# Shaping a minibinder against an Okeania endonuclease

## The starting design

The starting design was a helical minibinder of 63 residues, set against an endonuclease from an unclassified Okeania. The target sequence may represent a single domain of that enzyme.

Target: MRSKTNKFNAVKTTANGIKFDSKYESQVYLKLRHILRLESIHCHHRAAYLGENGPDKRLCISNAYWRVDFMIKDGSKSLFAIEAKGRFTQPDKFKFLLWELYQNIPLIVVHSERNKPRGLHSSGLVHFLVWEQFNLMSGKDLVELVKVIKNRCRG

Starting binder: MSAEQKFVAKFAESVIEEGGREMSEEEIEEVYDEVAEDFEDEPEIDPDEHKDDLVEAILEVLS

Modelled complex:
């Protein structure tokens, strides 16, 4: 008798029928599901590129939007976004700057400690958070971080 | 805002106003060059240093 068991914990079925762009993104999703209500988590959400707070409403158009990994909502109201970054590239500097200029809610960028971006710092609405710290947070901790970020932006 | 932030904002506004996601990469690069001319007096901005990265960033945002 020969028995060779393939022990594998396959990527969680791209988790509830949702396909993720990377294994890291799926890990962030699973953590979010652990600490937040499922209905508040919107994957691959399209946010308006220029947001409601843009200085010129002509530039708030439907064909210019940002696709975020996760948007956390309360009903129809967007509260904050989360982006999973396994690797930073030079274009990312400008993508986060565009968020700072045109969006009105926090973006939390979850990354590994060893892949911290050079020249990118938590300021304004964009906040960089190490995975190990994120992984230890409760939902209450995450909501409190969002409040801290918003208070920082008000000056 | 910093000079860099003003440059990036002007570039993004110009791309969206000229066609947004319907623009080709070449058309977006042309907008970059036009906006860069408006900022040539700014010593903090080296337009050749960031062109490829900023064009790639705007393409990703508009996709």
């Amino acid at each position: 008798m020969r028995s060779k068991t393939n022990k594998f914990n396959a990527v969680k079925t791209t988790a509830n029928g949702i396909k993720f762009d990377s294994k890291y993104e799926s890990q962030v999703y699973l953590k979010l599901r652990h600490i937040l209500r499922l209905e508040s988590i919107h994957c691959h959400h399209r946010a308006a590129y220029l947001g409601e707070n843009g200085p010129d409403k002509r530039l708030c158009i439907s064909n210019a939007y940002w696709r975020v990994d996760f948007m956390i909502k309360d009903g129809s109201k967007s509260l904050f976004a989360i982006e999973a970054k396994g690797r930073f590239t030079q274009p990312d500097k400008f993508k986060f700057l565009l968020w700072e200029l045109y969006q009105n809610i926090p973006l939390i960028v979850v990354h590994s400690e060893r892949n911290k971006p050079r020249g990118l710092h938590s300021s304004g609405l964009v906040h960089f958070l190490v995975w190990e710290q994120f992984n230890l947070m409760s939902g209450k901790d995450l909501v409190e971080l969002v409040k801290v970020i918003k208070n920082r932006c008000r000056g | 805002m910093s000079a860099e932030q003003k440059f990036v904002a002007k570039f993004a506004e110009s791309v969206i106003e000229e066609g947004g996601r319907e623009m080709s990469e070449e058309e977006i690069e042309e907008v970059y060059d036009e906006v860069a001319e408006d900022f040539e007096d700014e010593p903090e901005i080296d337009p050749d240093e960031h062109k490829d990265d900023l064009v790639e960033a705007i393409l990703e945002v508009l996709s």

All structures and binding effects described here were computed, and none was measured.

The binder laid its first and third helices against a target helix bearing Phe94, Leu97, Leu98 and Tyr102, and against loops bearing Tyr49 and Ile61. Salt bridges joined binder Glu4, Glu17 and Glu60 to target Lys93, Arg58 and Lys95, respectively. Each variant introduced one or more swaps into the template, the best design up to that point, and was compared with it.

## Helix 3 and the face around Phe94

Due to E60R, the predicted interaction was undermined. Binder Glu60 had paired with target Lys95, though it also lay near the like-charged Asp92. Arginine gave no reliable bound structure, perhaps because it replaced the salt bridge with repulsion from the lysine.

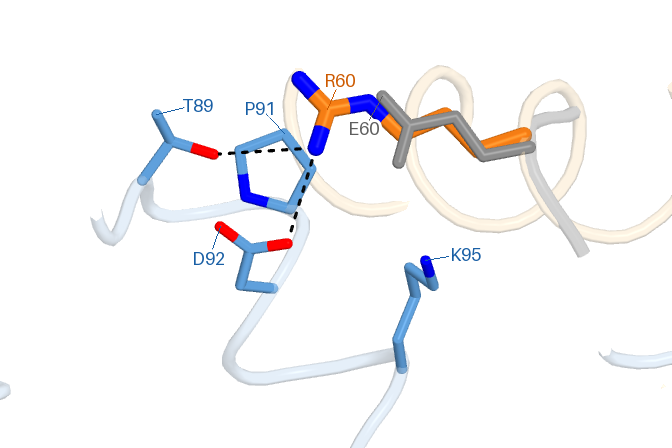
E60R beside target Pro91, Asp92 and Lys95, with the old side chain in gray, the new one in orange and target residues in blue. Each close-up shows one of several predicted models, with close polar atoms joined by dashes; only those that persist from model to model count as bonds in the text.

The effect of A9E, R21M and D53F together was computed to be unfavorable for binding. Binder Ala9 had offered a backbone hydrogen bond to target Tyr102, Arg21 had met target Asn63, and Asp53 had rested on target Gln90, Pro91 and Phe94. The variant could not be placed with confidence, and no single swap could be blamed.

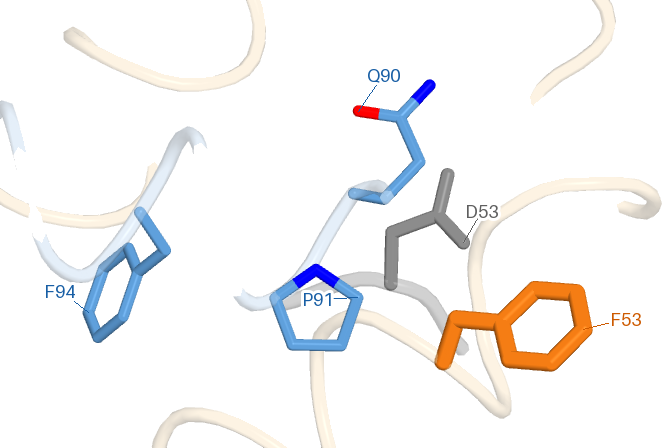
D53F with target Gln90, Pro91 and Phe94.

With I58M applied, predicted binding was roughly maintained. Binder Ile58 had leaned on target Tyr49, whereas methionine only grazed target Leu98. A flexible hydrophobic side chain seemed tolerable here, but the template kept isoleucine.

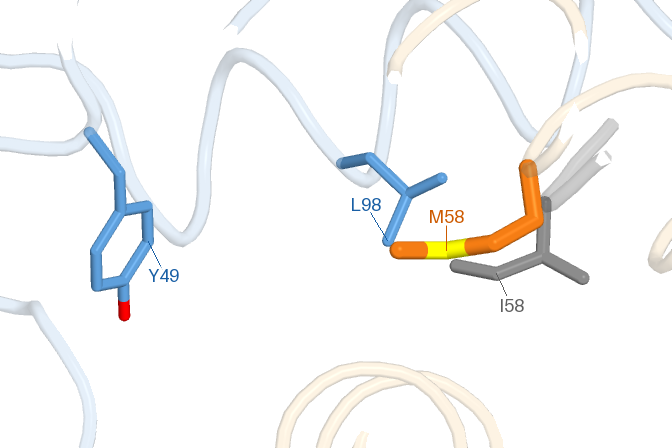
I58M with target Tyr49 and Leu98.

Carrying D53S, the binder was essentially unchanged in predicted binding. Serine kept aspartate's contacts with target Gln90 and Phe94 but lost Pro91, and small gains and losses appeared elsewhere. The negative charge was apparently dispensable, though the swap was not adopted.

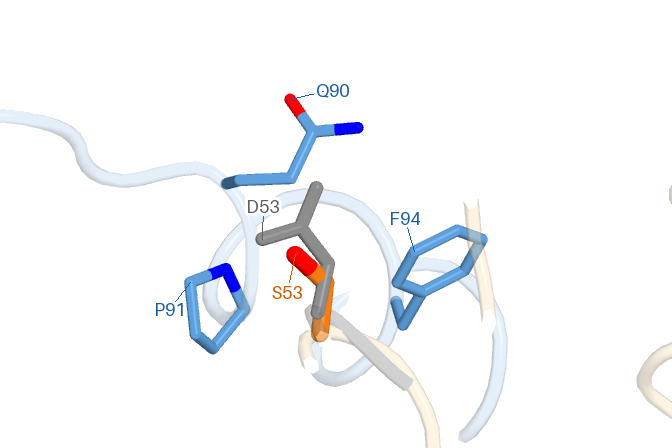
D53S with target Gln90, Pro91 and Phe94.

The variant combining L54F, A57L and E60R was predicted to bind more weakly than the template. Binder Leu54 and Ala57 had both touched target Phe94, and enlarging them may have crowded it. No dependable pose emerged, but E60R had already done that alone, so the other swaps could not be judged.

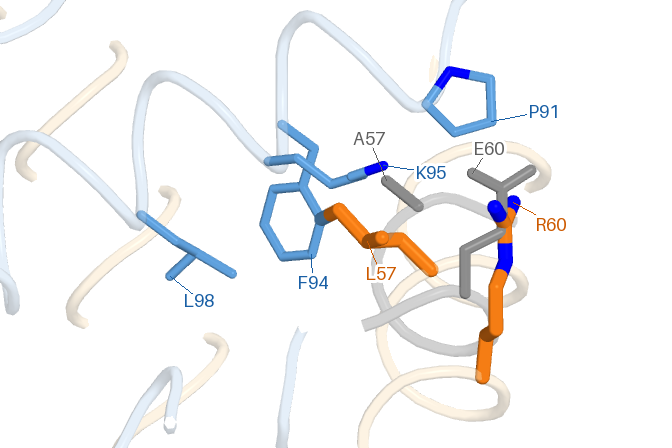
A57L and E60R with target Pro91, Phe94, Lys95 and Leu98.

The V61I change helped predicted binding. Binder Val61 had touched target Tyr49 and Trp66; isoleucine kept Tyr49 and reached Lys95 and Leu98 in place of Trp66. Its extra carbon probably filled the space between the target's loop and helix better, although binder Ala57 lost contact with Phe94. This variant became the template.

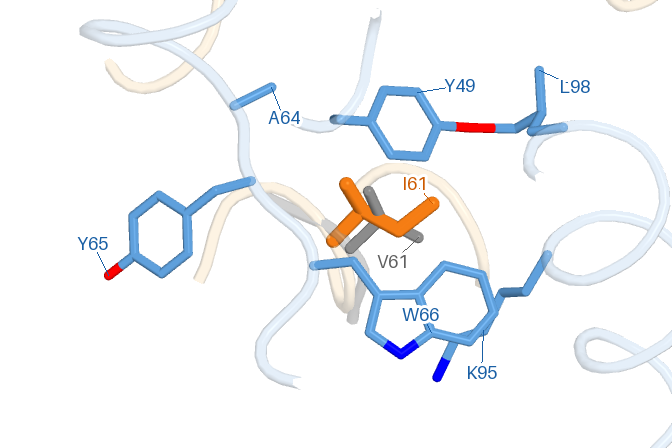
V61I among target Tyr49, Trp66, Lys95 and Leu98.

## The hydrophobic patch around Leu98

Due to A12E, R21Y and H50F, the modelled interaction was severely undermined. Binder Ala12 had faced target Tyr49, Arg21 had met Asn63 and Tyr65, and His50 had touched Phe94. The variant had no trustworthy placement. A charge in the hydrophobic surroundings of position 12 was a plausible cause, but was not tested alone.

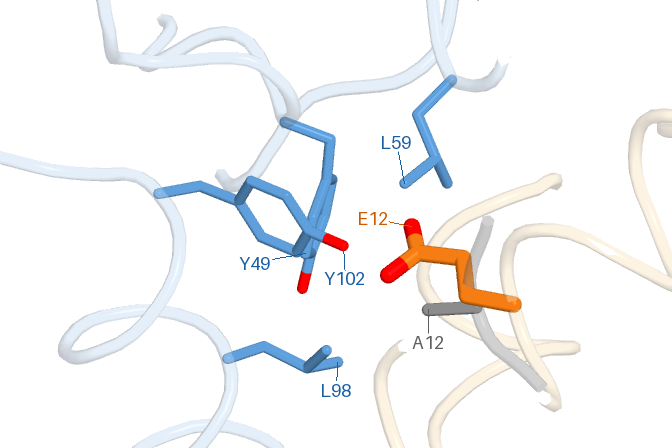
A12E with target Tyr49, Leu59, Leu98 and Tyr102.

For V8N, the predicted effect on binding was strongly unfavorable. Binder Val8 had nestled among target Phe94, Leu97 and Leu98, and with asparagine no convincing complex formed. A polar amide would give up water there with little to hydrogen-bond to in return.

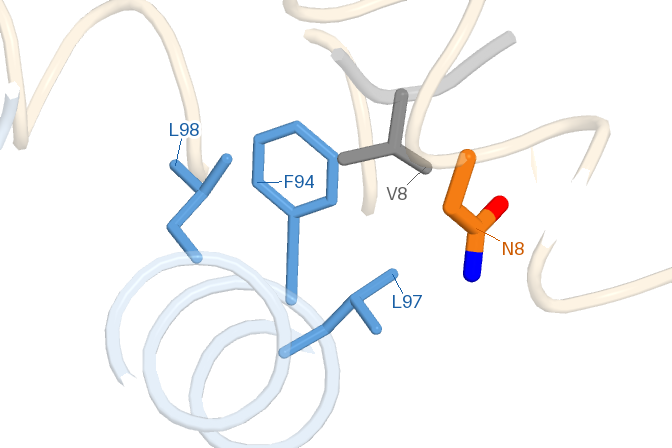
V8N with target Phe94, Leu97 and Leu98.

With I58W applied, binding was predicted to be reduced. Binder Ile58 only brushed target Tyr49 and Leu98 in this template, yet tryptophan left the binding mode uncertain. Since methionine had been tolerated, the bulk and rigidity of the rings were the likely problem.

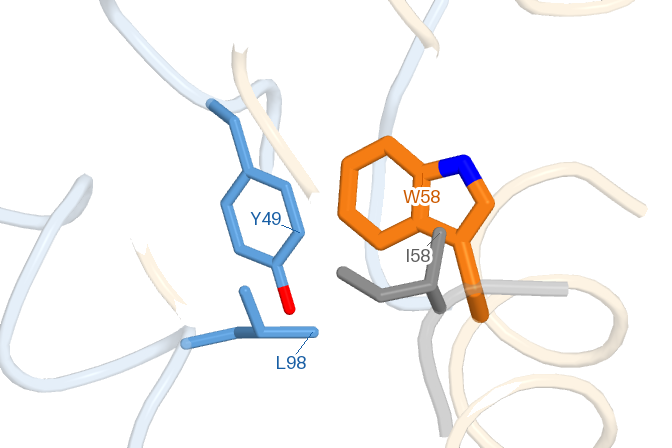
I58W with target Tyr49 and Leu98.

Carrying A12M, E13G and I16V, the binder was greatly improved in predicted binding. Where binder Ala12 had touched target Tyr49, methionine reached target Ile61, Leu98 and Tyr102. Gly13 gave up glutamate's hydrogen bond to Tyr102, and Val16 met target Leu59 and Ile61 where isoleucine had met Leu50 and Leu59. Elsewhere, binder Met1, Glu4 and Val8 gained contacts with target Pro55, Leu97 and Leu101, respectively.

A long hydrophobic side chain beside smaller neighbors may have let helix 1 settle more snugly, but the credit belonged to the set. All three swaps entered the template.

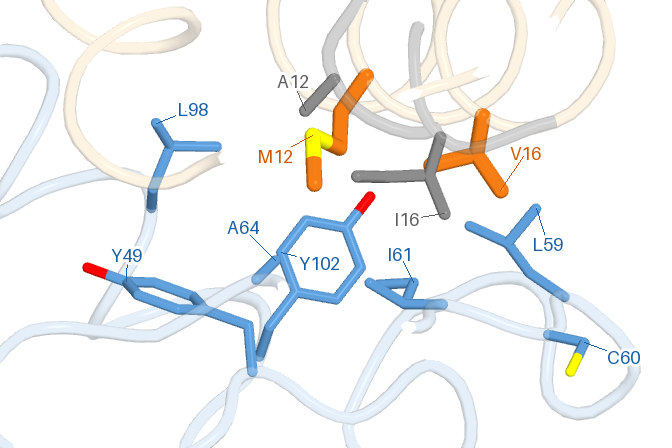
A12M and I16V among target Tyr49, Leu59, Ile61, Leu98 and Tyr102.

The V8M variant was expected to bind far more weakly than this template. Binder Val8 now lay against target Phe94, Leu97, Leu98 and Leu101, and methionine yielded no credible pose. Taken with V8N, this suggested that the site required a compact shape as well as hydrophobicity.

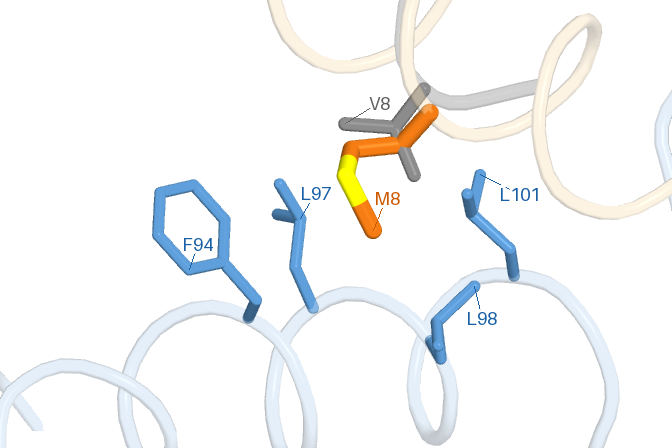
V8M with target Phe94, Leu97, Leu98 and Leu101.

## The helix ends and the rim of the interface

The combined E4D, E56T and L62H change badly hurt predicted binding. Shortening binder Glu4 to aspartate removed the salt bridge to target Lys93 and the contact with Leu97, while Thr56 still touched target Pro91. His62 hydrogen-bonded to target Tyr49, where leucine had rested on Ala64. The binder also shifted, pulling its Met12 off target Ile61 and its Val16 off Leu59. The new hydrogen bond apparently did not repay these losses.

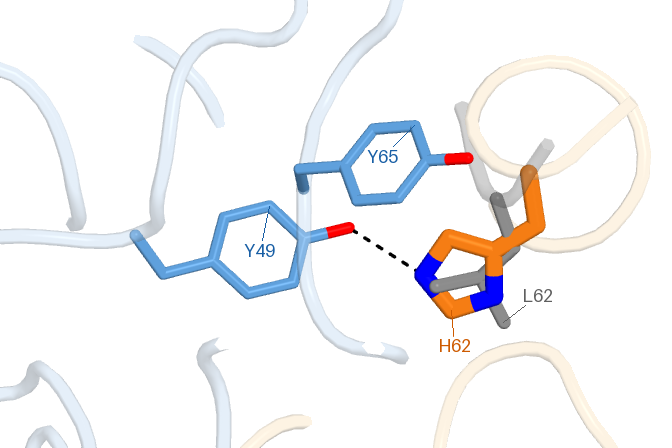
L62H with target Tyr49 and Tyr65, the old binder laid onto the new pose.

Due to E4R, V8E and I58V, the predicted interaction was greatly undermined, and no reliable pose remained. Binder Arg4 would face target Lys93 with a like charge, Glu8 would put a charge into valine's hydrophobic site, and Val58 might fall short of target Leu98. The earlier swaps at position 8 made V8E a leading suspect.

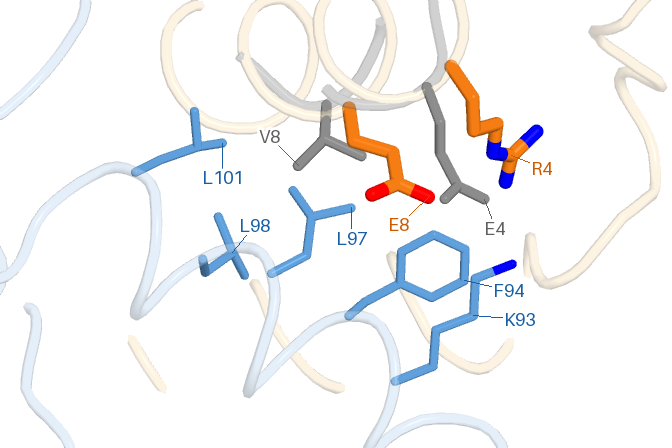
V8E and E4R with target Lys93, Phe94, Leu97, Leu98 and Leu101, the variant laid onto the earlier design's pose.

The computed effect of R21A, A57F and E60D was highly unfavorable for binding. Binder Arg21 had touched target Asn63, Ala57 had sat against Phe94, and Glu60 had paired with Lys95. A ring at position 57 might clash, and aspartate might not reach the lysine, but without a dependable structure these causes could not be separated.

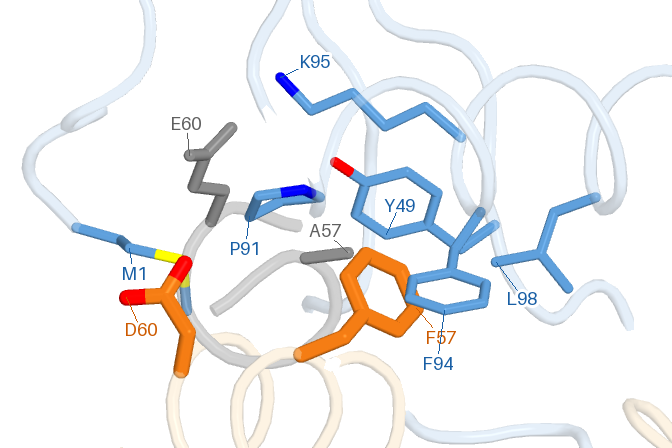
A57F and E60D with target Pro91, Phe94, Lys95 and Leu98.

With D53M applied, modelled binding was reduced. Binder Met53 kept target Gln90 and Phe94 but lost Pro91, just as serine had without penalty in an earlier template. The contacts therefore did not explain the decline, though a short polar residue may simply suit this edge better.

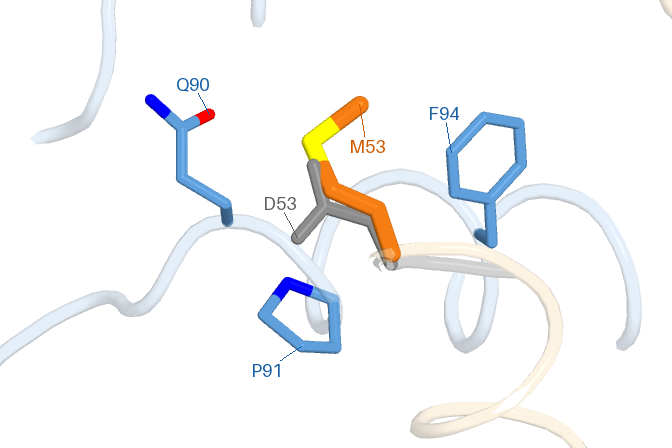
D53M with target Gln90, Pro91 and Phe94.

Carrying E4L, the binder was improved in predicted binding. Binder Glu4 had paired with target Lys93 and touched Leu97; leucine surrendered the salt bridge, kept Leu97 and added Phe94. Covering more hydrophobic surface was probably worth more than an ion pair exposed to water. This variant became the template.

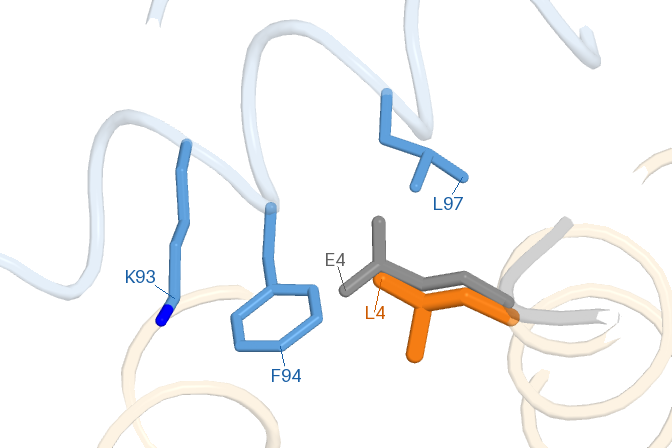
E4L with target Lys93, Phe94 and Leu97.

The variant with A9L, R21A and L62Y was predicted to bind much more weakly than the template. Binder Leu9 kept target Pro55 but exchanged Leu101 for Tyr102, and Ala21 lost target Asn63. Tyr62 spread beyond Ala64 to target Ile61 and Asn63. Meanwhile, binder Leu4 left target Leu97 and Val16 left Leu59, suggesting that the swaps together had unseated helix 1.

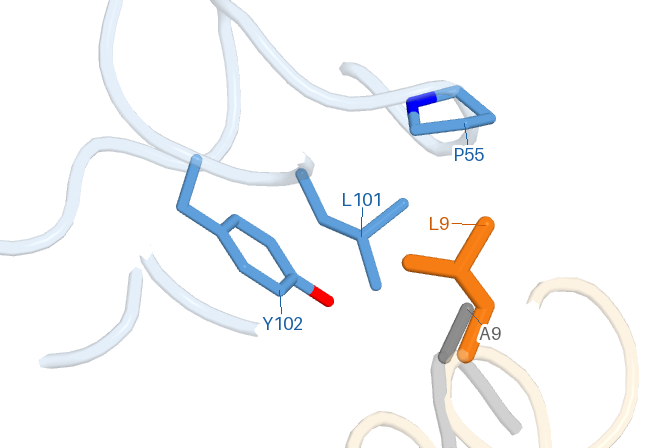
A9L with target Pro55, Leu101 and Tyr102.

The S63E change sharply hurt predicted binding. The binder's terminal Ser63 had only skimmed target Tyr65, and glutamate made no lasting contact. So small a difference in contacts did not account for so large a loss.

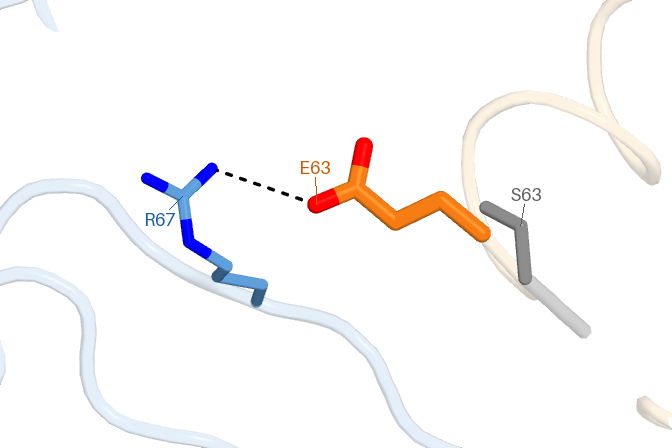
S63E with target Arg67.

Due to E17Y, A57F and I61W, the predicted interaction was heavily undermined, leaving no credible bound arrangement. Binder Glu17 had by now come to lie near the like-charged target Asp56, so removing its charge might have offered relief. However, Ala57 sat against target Phe94, and binder Ile61 lay on Tyr49 while forming a backbone hydrogen bond with Tyr65. Large rings at these positions may have overfilled the interface.

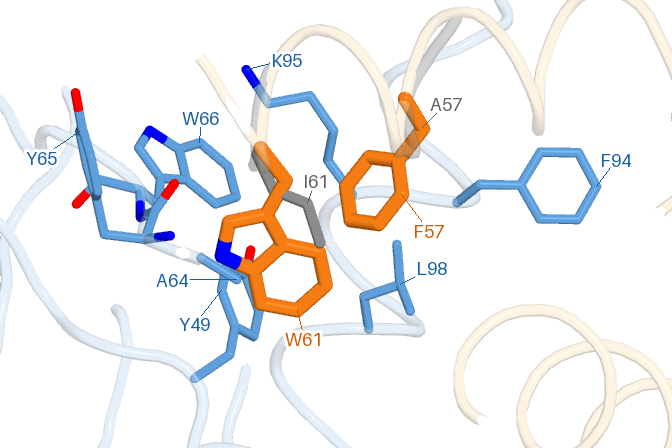
I61W and A57F with target Tyr49, Tyr65, Phe94 and Leu98, the variant laid onto the earlier design's pose.

## The complete interface

The best design carried E4L, A12M, E13G, I16V and V61I. It was predicted to bind far better than the starting design, and its interface was modelled with confidence.

Final binder: MSALQKFVAKFMGSVVEEGGREMSEEEIEEVYDEVAEDFEDEPEIDPDEHKDDLVEAILEILS

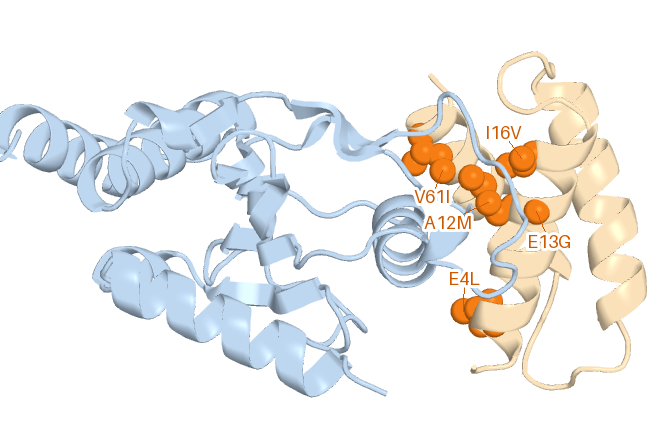
The final complex, with the target in pale blue, the binder in pale orange and side chains that differ from the start as orange spheres.

The predictions favored closely fitted aliphatic side chains over target Phe94, Leu97, Leu98 and the neighboring loops. On binder helix 1, that meant leucine at position 4, compact valine at 8, and Met12, Gly13 and Val16 as a set. On helix 3, they favored isoleucine at 61, isoleucine or methionine at 58, a short polar residue at 53, and glutamate at 60 opposite target Lys95.

They argued against asparagine or methionine at binder position 8, methionine at 53, tryptophan at 58, arginine at 60 and glutamate at 63. Enlarging Ala57 or replacing Arg21 or Leu62 also accompanied weaker predicted binding, though only in combinations, so those cautions were less certain.